# Reading an antibody interface on a DUF6455 domain, one replacement at a time

The target is a DUF6455 domain-containing protein from Rhodobacterales, and the sequence below may be only one domain of it. The binder is an antibody Fv, a heavy and a light variable domain. The chemical problem is a mixed surface: mostly helical, it sets aromatic and aliphatic side chains close to acidic, basic and amide ones. A binder must cover the greasy parts without stranding the polar ones or placing like charges together.

Structures and binding outcomes alike were computed from models; nothing here was measured.

Target sequence: MGFLSYFQRLDRAGRLFNGMADRMGVDVRADNGSEAGVAAYRGALMRCANCARPETCAGWQVEHHTAAAPPDYCRNRDVLEAMMRS

Starting binder, heavy then light chain: VH: EVQLLESGGGVVQPGGSLRLSCAASGFTPGDFATNWVRQAPGRGLEWVSAILESTGLAYYADSVKGRFTISRDNSKNTLYLQMNSLRAEDTAVYYCAKGEYLGDSYDDGAGIIYWGQGTLVTVSS VL: DIVMTQSPLSLPVTPGEPASISCRSSQSVVESDDENSLDWYLQKPGQSPQLLIYLSSNRFSGVPDRFSGSGSGTDFTLKISRVEAEDVGVYYCMQAMQGNITFGQGTRLEIK

Computed backbone of the complex, before any changes:
């Protein structure tokens, strides 16, 4: 039962997405200077904001300091893996 | 104790620019989305802009898109609102405002809890 | 934008009597987990706004229990069970759904 406002949910999503990217060695801000890059980052945050497992994701990140891939439930797997290859 | 203090208001001609500042104290850095809300004299509240602490992504009301830019400094203790191409209808008291996460986890909180005292912007010929 | 419409815009009340303020949104503000992205604020004369109720029905810390919020979807109500002189000011509903925040026009509560 969460009582987070819209922007607070996005703030939590930002922490989780950035945390996952850090474990994978991905710089999610590398293309934030372009309109397309900002739109992609906003899309990734919306997927995390609607994630059914935010506490599970947070716990997984505590247990995994580095990772080659996100957990199987992560809706941002394709985005994160594509950014790793860049 | 949580405190917000706006500054930078003043009188400016239409088409001019101002930069507002919001000094925050008593906050844990990176914890809250921060907002600008304005109130024209004798009028109601109008949300202007927000910035996310975790990502730096900014959001704007349609009435200010393309003219206003919200930003933060590296210390994250100060919020800015750069206002360009100012119009008479931008005349208002400008508040900075922040929410707070409630409890020990980031799954409970209120969107706007703390408000500064406001700074007046007057756009007139 | 989601338009928030308050009623009444002016509300004179005799001290000790109840008051009720309506807020209607142009679109649903119900989130996927049945929570309503609807907050209530009071701006007392000469002061900055202060939070009363968040997520339609949760009383913020320090707010007297004579204030209560209810409603869902598009139709919300703030009630004051017994109005006191310190309750004078302008009441605003606010929605924070979908990345744009909008306020109602305000309801001015006055002692008659």
């Amino acid at each position: 039962m969460g009582f987070l406002s819209y922007f607070q949910r996005l703030d939590r999503a930002g922490r989780l997405f950035n945390g996952m990217a850090d474990r994978m060695g991905v710089d999610v801000r590398a293309d934030n200077g372009s309109e397309a890059g900002v739109a992609a980052y906003r899309g990734a945050l919306m997927r995390c904001a609607n994630c059914a497992r935010p506490e599970t994701c947070a716990g997984w990140q505590v247990e995994h300091h580095t990772a080659a891939a996100p957990p199987d439930y992560c809706r941002n797997r394709d985005v994160l893996e594509a950014m790793m290859r860049s | 104790e949580v405190q917000l203090l706006e500054s930078g208001g003043g009188v400016v001609q239409p088409g001019g620019s101002l930069r507002l500042s919001c000094a925050a104290s008593g906050f844990t850095p990176g914890d809250f989305a921060t907002n600008w809300v304005r109130q024209a004299p004798g009028r109601g509240l109008e949300w202007v802009s927000a910035i996310l602490e975790s990502t730096g992504l900014a959001y704007y009301a349609d009435s200010v898109k393309g003219r206003f830019t919200i930003s933060r400094d590296n210390s994250k203790n100060t919020l800015y609102l750069q206002m360009n191409s100012l119009r008479a209808e931008d005349t208002a008291v400008y508040y900075c405002a922040k929410g707070e996460y409630l409890g020990d986890s980031y799954d409970d909180g209120a969107g706007i809890i703390y408000w500064g005292q406001g700074t007046l912007v007057t756009v007139s010929s | 934008d989601i338009v928030m419409t308050q009623s009444p815009l002016s509300l004179p009340v005799t001290p000790g009597e109840p008051a009720s303020i309506s807020c209607r949104s142009s679109q649903s503000v119900v989130e996927s987990d049945d929570e309503n992205s609807l907050d209530w604020y009071l701006q007392k004369p000469g002061q900055s706004p202060q939070l009363l109720i968040y997520l339609s029905s949760n009383r913020f810390s320090g707010v007297p229990d004579r204030f209560s919020g209810s409603g869902s979807g598009t139709d919300f109500t703030l009630k004051i069970s017994r109005v006191e002189a310190e309750d004078v000011g302008v009441y605003y509903c606010m929605q924070a759904m979908q990345g744009n925040i909008t306020f109602g026009q305000g309801t001015r509560l006055e002692i008659k």

H: marks a heavy-chain residue and L: a light-chain residue, while target residues carry no prefix. Numbering runs sequentially along each chain, not by an antibody scheme.

In the starting model, the second heavy-chain loop (CDR-H2) crossed the center of the site. H:Ala50 and H:Leu52 lay against Phe7, H:Ser54 hydrogen-bonded to Asp11, and H:Thr55 sat by Gly14, Tyr41 and Leu45. H:Tyr101, in CDR-H3, reached Gln8 and Arg15. The light chain covered the edge near Phe3 and Phe7. This design was the first template; each variant was compared with the template of the moment.

## 1. L:Ala96Trp

This replacement put a large aromatic side chain in CDR-L3, where L:Ala96 had come close to Tyr6 without making much contact.

Predicted binding was unchanged, so the template stayed as it was. L:Trp96 rested on Ser5, while H:Phe32 gained contact with Phe7 and Asp11 and the backbone hydrogen bond from H:Glu53 to Asp11 disappeared. A likely reason is that Ser5, small and polar, offers an indole little nonpolar surface.

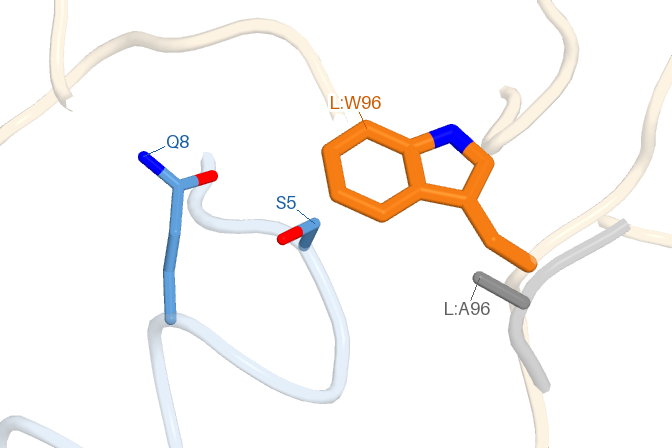
Close-up of L:Ala96Trp with target residues Ser5 and Gln8; the old side chain is gray, the new one orange and the target's residues blue. In every panel, a dashed line is a polar contact in that particular model; the text counts only contacts that most of the models share.

## 2. H:Gly109Ser

H:Gly109, in CDR-H3, shared a backbone-to-backbone hydrogen bond with Phe3. The replacement added a small hydroxyl-bearing side chain.

The change was predicted to be tolerated, with no gain, and the template was kept. The H:Ser109 side chain hydrogen-bonded to the backbone of Phe3 and touched Leu4, but H:Tyr101 lost its packing against Gln8. One hydrogen bond to Phe3 probably just stood in for another.

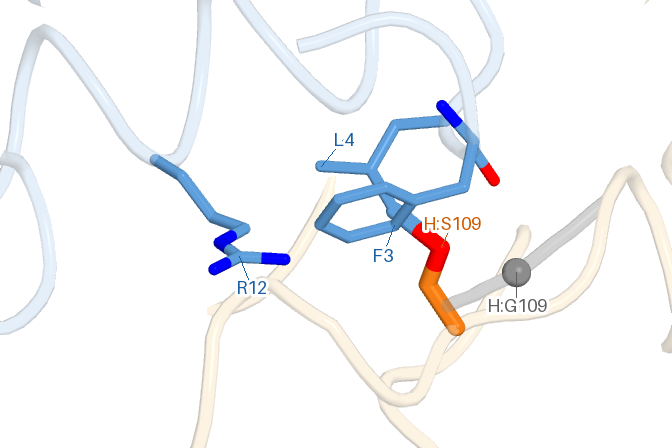
Close-up of H:Gly109Ser with target residues Phe3, Leu4 and Arg12.

## 3. H:Ala50Leu

H:Ala50 sat at the start of CDR-H2 with its methyl group against Phe7. Leucine kept the position nonpolar but made it larger.

This variant was expected to be a stronger binder than the template, and it became the new one. H:Leu50 still lay against Phe7. Around it, H:Phe32 gained contact with Phe7 and Asp11, and H:Tyr101 with Asp11, while H:Trp47 moved off Phe7. The larger nonpolar side chain probably covers more of the Phe7 ring.

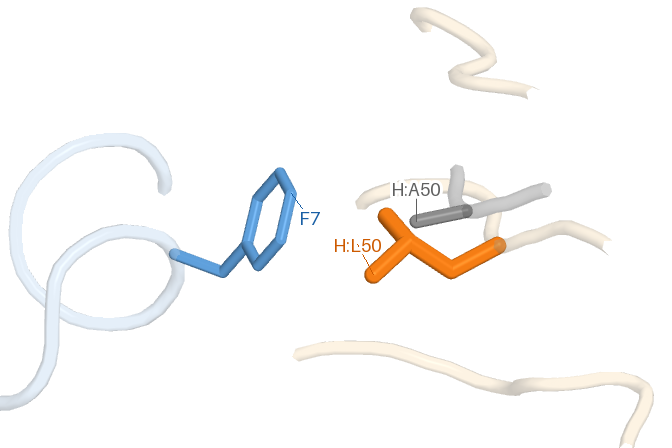
Close-up of H:Ala50Leu with target residue Phe7.

## 4. H:Ala110Ser

H:Ala110, in CDR-H3, only grazed Gln8. Serine is nearly the same size but polar.

Predicted affinity did not change, and the template from variant 3 stayed in place. A hydrogen bond to Gln8 did appear, but it came from the backbone of H:Ser110, not from the new hydroxyl. The side chain itself therefore seems to have added little.

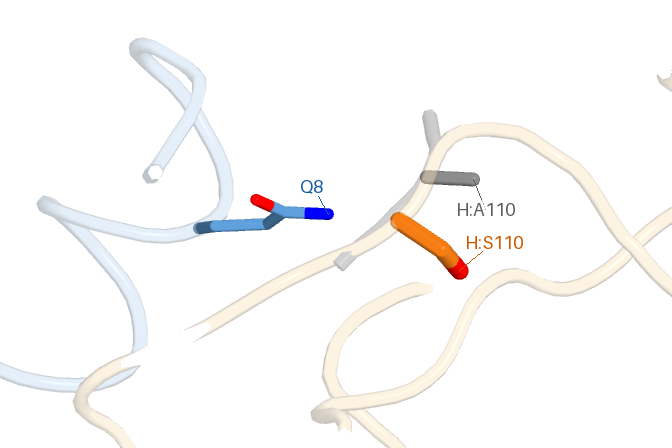
Close-up of H:Ala110Ser with target residue Gln8.

## 5. H:Thr55Trp

H:Thr55, in CDR-H2, nestled against Gly14, Tyr41 and Leu45. The replacement exchanged a compact side chain for the bulkiest one available.

It was expected to reduce affinity, and the template was retained. H:Trp55 was not short of contacts: its side chain hydrogen-bonded to the backbone of Leu10 and lay against Leu10, Leu45 and Met46. But the whole binder shifted, and H:Phe32 lost its contacts with Phe7 and Asp11. The indole was probably too large to fit without disturbing its neighbors.

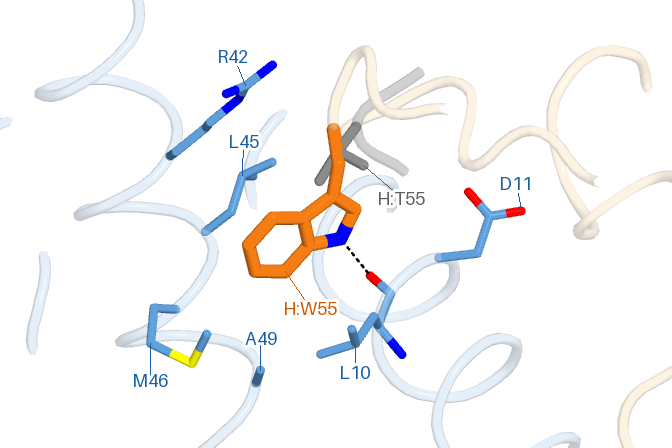
Close-up of H:Thr55Trp, with the old binder laid onto the new pose, and target residues Leu10, Asp11, Arg42, Leu45, Met46 and Ala49.

## 6. H:Gly109Ser, on the newer template

The replacement from variant 2 was repeated in the presence of H:Leu50. In this template H:Gly109 no longer bonded to Phe3 and merely came near Gln8.

It was again predicted to be harmless and no better, so the template did not change. H:Ser109 stayed just as loosely placed beside Gln8. Elsewhere, the H:Tyr101 side chain lost a hydrogen bond to the backbone of Arg12, and L:Glu35 lost contact with Phe3. A small hydroxyl with no firm partner would be expected to matter little.

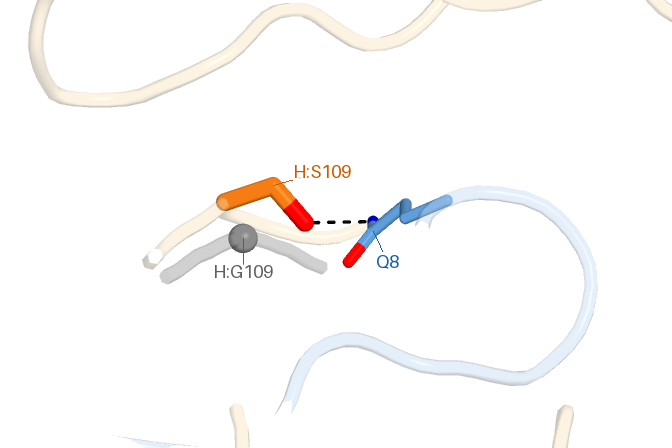
Close-up of H:Gly109Ser on the newer template with target residue Gln8.

## 7. H:Asp31Tyr

H:Asp31, in CDR-H1, met the target through its backbone, which hydrogen-bonded to Arg15. The replacement swapped an acidic side chain for an aromatic one.

Predicted binding held level with the template, which was kept. The backbone hydrogen bond to Arg15 survived, and H:Glu53 regained one to Asp11. Since the contact at position 31 runs through the backbone, the identity of the side chain probably counts for little.

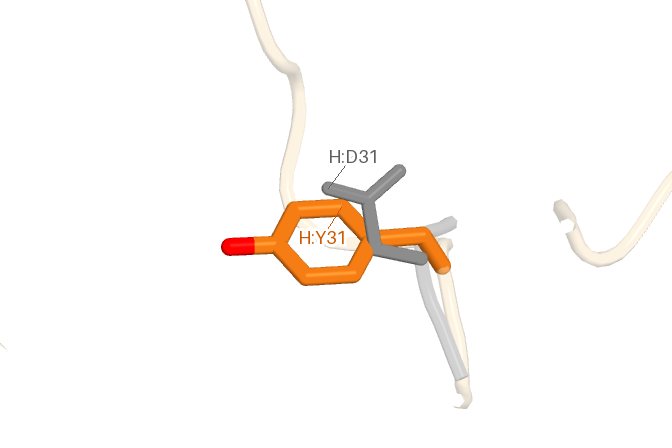
Close-up of H:Asp31Tyr, where no target residue is close enough to be drawn.

## 8. H:Asp108Trp

H:Asp108, in CDR-H3, skirted Leu4 without settling on it. Tryptophan offered far more nonpolar surface and removed a negative charge.

The variant was predicted to be neither helpful nor harmful, and the template stood. H:Trp108 came near Phe3, Leu4 and Gln8 but made no close contact with any of them. A large aromatic side chain can contribute little if it stays mostly off the target.

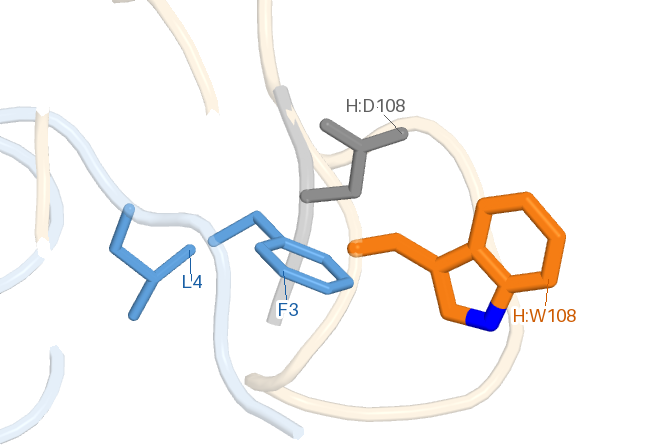
Close-up of H:Asp108Trp with target residues Phe3 and Leu4.

## 9. L:Ile101Tyr

L:Ile101, in CDR-L3, rested on Phe7 from the light-chain side. Here a branched aliphatic side chain gave way to an aromatic one.

The replacement was predicted to be advantageous, and the variant became the template. L:Tyr101 still lay against Phe7, and L:Ser37 picked up contact with Ser5, although H:Ser54 lost some packing on Asp11 and L:Glu35 left Phe3. An aromatic ring is probably a better match for the ring of Phe7.

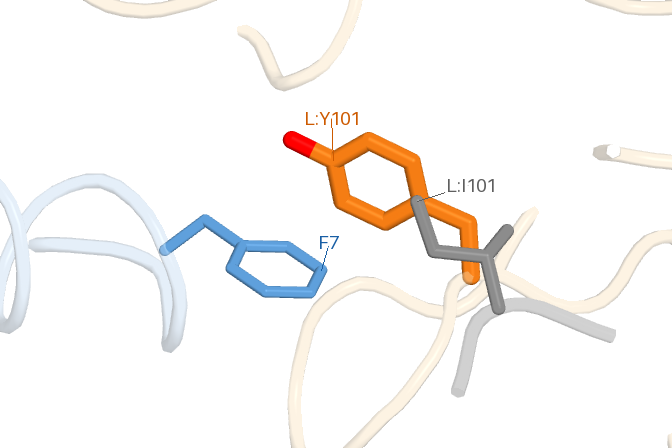
Close-up of L:Ile101Tyr with target residue Phe7.

## 10. L:Gly99Ala

L:Gly99 lay two residues before the new tyrosine, close to Tyr6 and Phe7 but hardly in contact. The replacement added a single methyl group.

This variant was expected to be a weaker binder, so the template was left alone. L:Ala99 actually gained contact with Tyr6, while L:Ser37 lost its contact with Ser5. These changes do not readily explain the predicted loss.

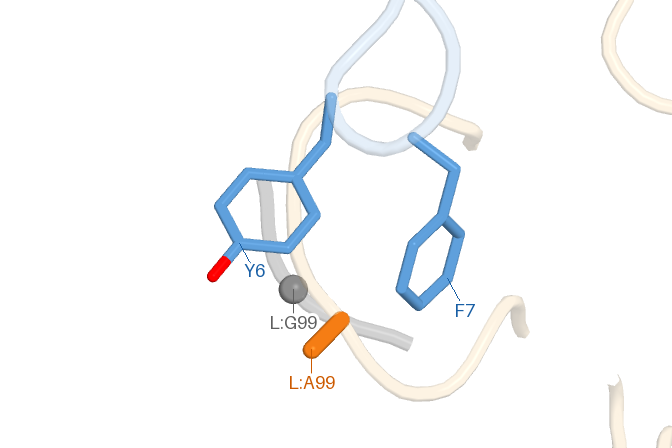
Close-up of L:Gly99Ala with target residues Tyr6 and Phe7.

## 11. H:Thr55Ser

This variant returned to H:Thr55 and its contacts with Gly14, Tyr41 and Leu45. Serine keeps the hydroxyl but drops the methyl group.

Predicted binding was reduced, and the template was retained. H:Ser55 kept only Tyr41, losing Gly14 and Leu45. New backbone hydrogen bonds from H:Glu53 to Asp11 and from H:Ala110 to Gln8 did not make up for it. The missing methyl probably left too little nonpolar surface for Leu45; with variant 5, this suggests that the position is sensitive to size in both directions.

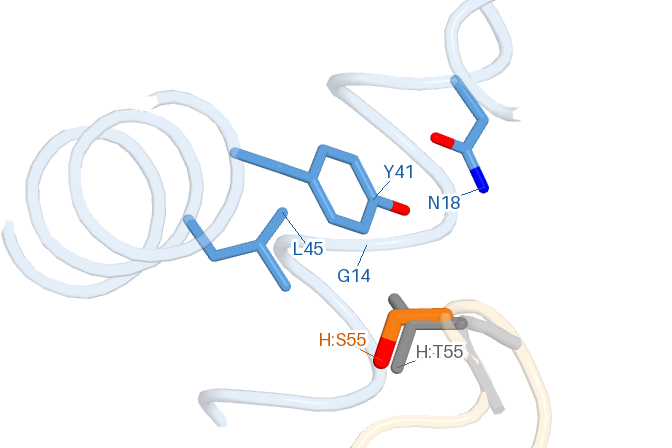
Close-up of H:Thr55Ser with target residues Gly14, Asn18, Tyr41 and Leu45.

## 12. H:Ala58Pro, H:Gly109Leu and L:Ser37Tyr

Three replacements were made together. H:Ala58, in CDR-H2, sat loosely near Arg42; H:Gly109 did the same near Phe3 and Gln8; and L:Ser37, in CDR-L1, touched Ser5.

The combination was expected to enhance affinity and became the template. The binder shifted on the target. The L:Tyr37 side chain hydrogen-bonded to the backbones of Phe3 and Ser5 and to the side chain of Gln8, and also lay against Leu4 and Ser5. H:Leu109 rested on Gln8, whereas H:Pro58 was as loosely placed as the alanine before it. In exchange, H:Asp31 lost its backbone bond to Arg15, and H:Leu52 moved off Phe7 and Asp11. Tyrosine, both aromatic and polar, suits this mixed edge and may account for much of the gain, but no variant separated the three.

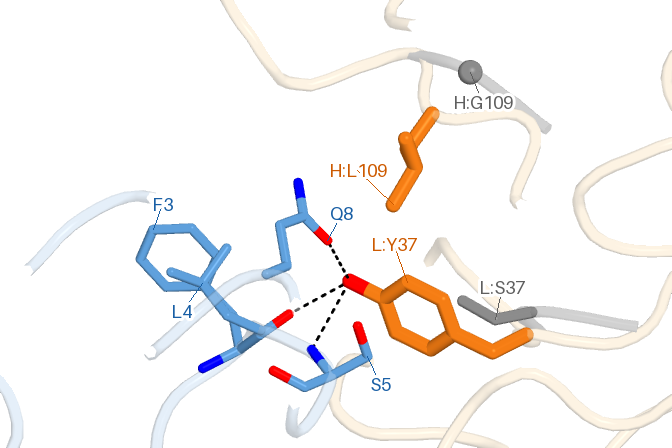
Close-up of L:Ser37Tyr and H:Gly109Leu, with the old binder laid onto the new pose, and target residues Phe3, Leu4, Ser5 and Gln8.

## 13. L:Glu31Trp

L:Glu31, in CDR-L1, lay against Phe3. The replacement traded its negative charge for a large aromatic ring.

Predicted binding was unchanged, and the template remained that of variant 12. The pose shifted and L:Trp31 settled on Arg9. H:Phe32 lost Phe7, Gln8 and Asp11, while H:Leu52, H:Glu53 and H:Ser54 all gained contacts with Asp11. The gains and losses may simply have offset each other.

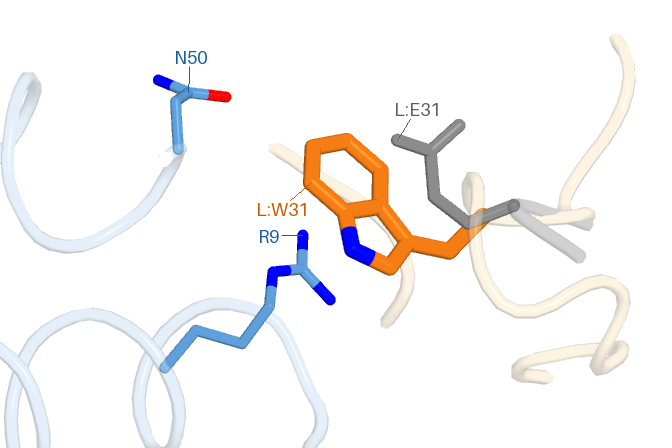
Close-up of L:Glu31Trp, with the old binder laid onto the new pose, and target residues Arg9 and Asn50.

## 14. H:Ser54Asp

H:Ser54, in CDR-H2, hydrogen-bonded to Asp11 through its side chain and to Asn18 and Arg29 through its backbone. Aspartate is only slightly larger but carries a negative charge.

The change was predicted to be damaging, and the template was kept. H:Asp54 held Asp11, Asn18 and Arg29 only loosely, and its hydrogen bonds were gone. H:Phe32 also lost Gln8 and Asp11. Repulsion between two acidic side chains is the likely cause.

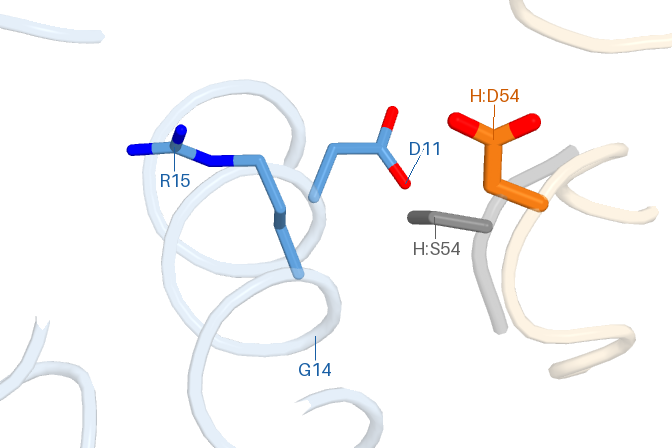
Close-up of H:Ser54Asp with target residues Asp11, Gly14 and Arg15.

## 15. H:Leu52Pro

H:Leu52, in the middle of CDR-H2, rested on Leu10, nonpolar against nonpolar. Proline is also nonpolar, but smaller and more rigid.

This replacement was predicted to be severely harmful, and the template survived unchanged. The model gave no placement of the binder reliable enough to read, so new contacts cannot explain the size of the loss.

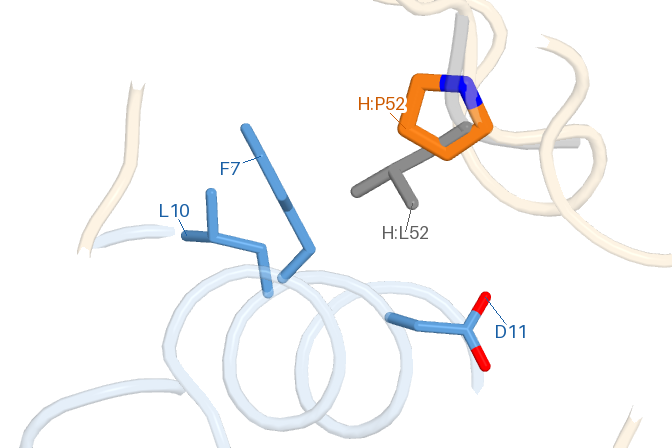
Close-up of H:Leu52Pro with target residues Phe7, Leu10 and Asp11.

## The final design

The best design overall was variant 12, which carries H:Ala50Leu, L:Ile101Tyr, H:Ala58Pro, H:Gly109Leu and L:Ser37Tyr. It was predicted to bind far better than the starting design, though its modelled interface earned only moderate confidence.

Final binder, heavy then light chain: VH: EVQLLESGGGVVQPGGSLRLSCAASGFTPGDFATNWVRQAPGRGLEWVSLILESTGLPYYADSVKGRFTISRDNSKNTLYLQMNSLRAEDTAVYYCAKGEYLGDSYDDLAGIIYWGQGTLVTVSS VL: DIVMTQSPLSLPVTPGEPASISCRSSQSVVESDDENYLDWYLQKPGQSPQLLIYLSSNRFSGVPDRFSGSGSGTDFTLKISRVEAEDVGVYYCMQAMQGNYTFGQGTRLEIK

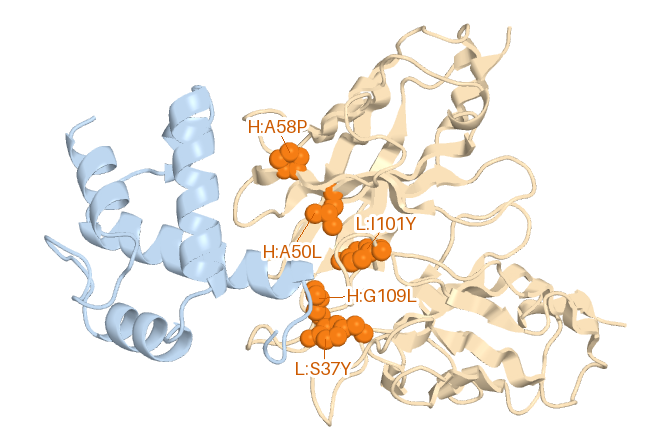
The whole final complex, with the target pale blue, the binder pale orange and the side chains that differ from the start shown as orange spheres.

## What this target wants from a binder

The predictions favor a nonpolar grip on Phe7 from both chains: leucine rather than alanine at H:50, and tyrosine rather than isoleucine at L:101. They also favor keeping leucine at H:52, beside Leu10, and avoiding proline there.

Next to Asp11, H:54 should be small, polar and uncharged; an added negative charge was predicted to hurt. H:55 favors threonine, since both the smaller serine and the much larger tryptophan were expected to weaken binding. L:99 is best left as glycine, for reasons the contacts do not reveal.

Along the edge formed by Phe3, Leu4, Ser5 and Gln8, tyrosine at L:37 looks promising because it combines a ring with hydrogen bonding. Its share of the predicted gain remains unproven, as do those of leucine at H:109 and proline at H:58. Serine at H:109 made no predicted difference on either template.

The replacements tried at L:31, L:96, H:31, H:108 and H:110 were also predicted to be neutral. Bulk or polarity added at such positions is not expected to help unless it finds a firm partner on the target without costing contacts elsewhere.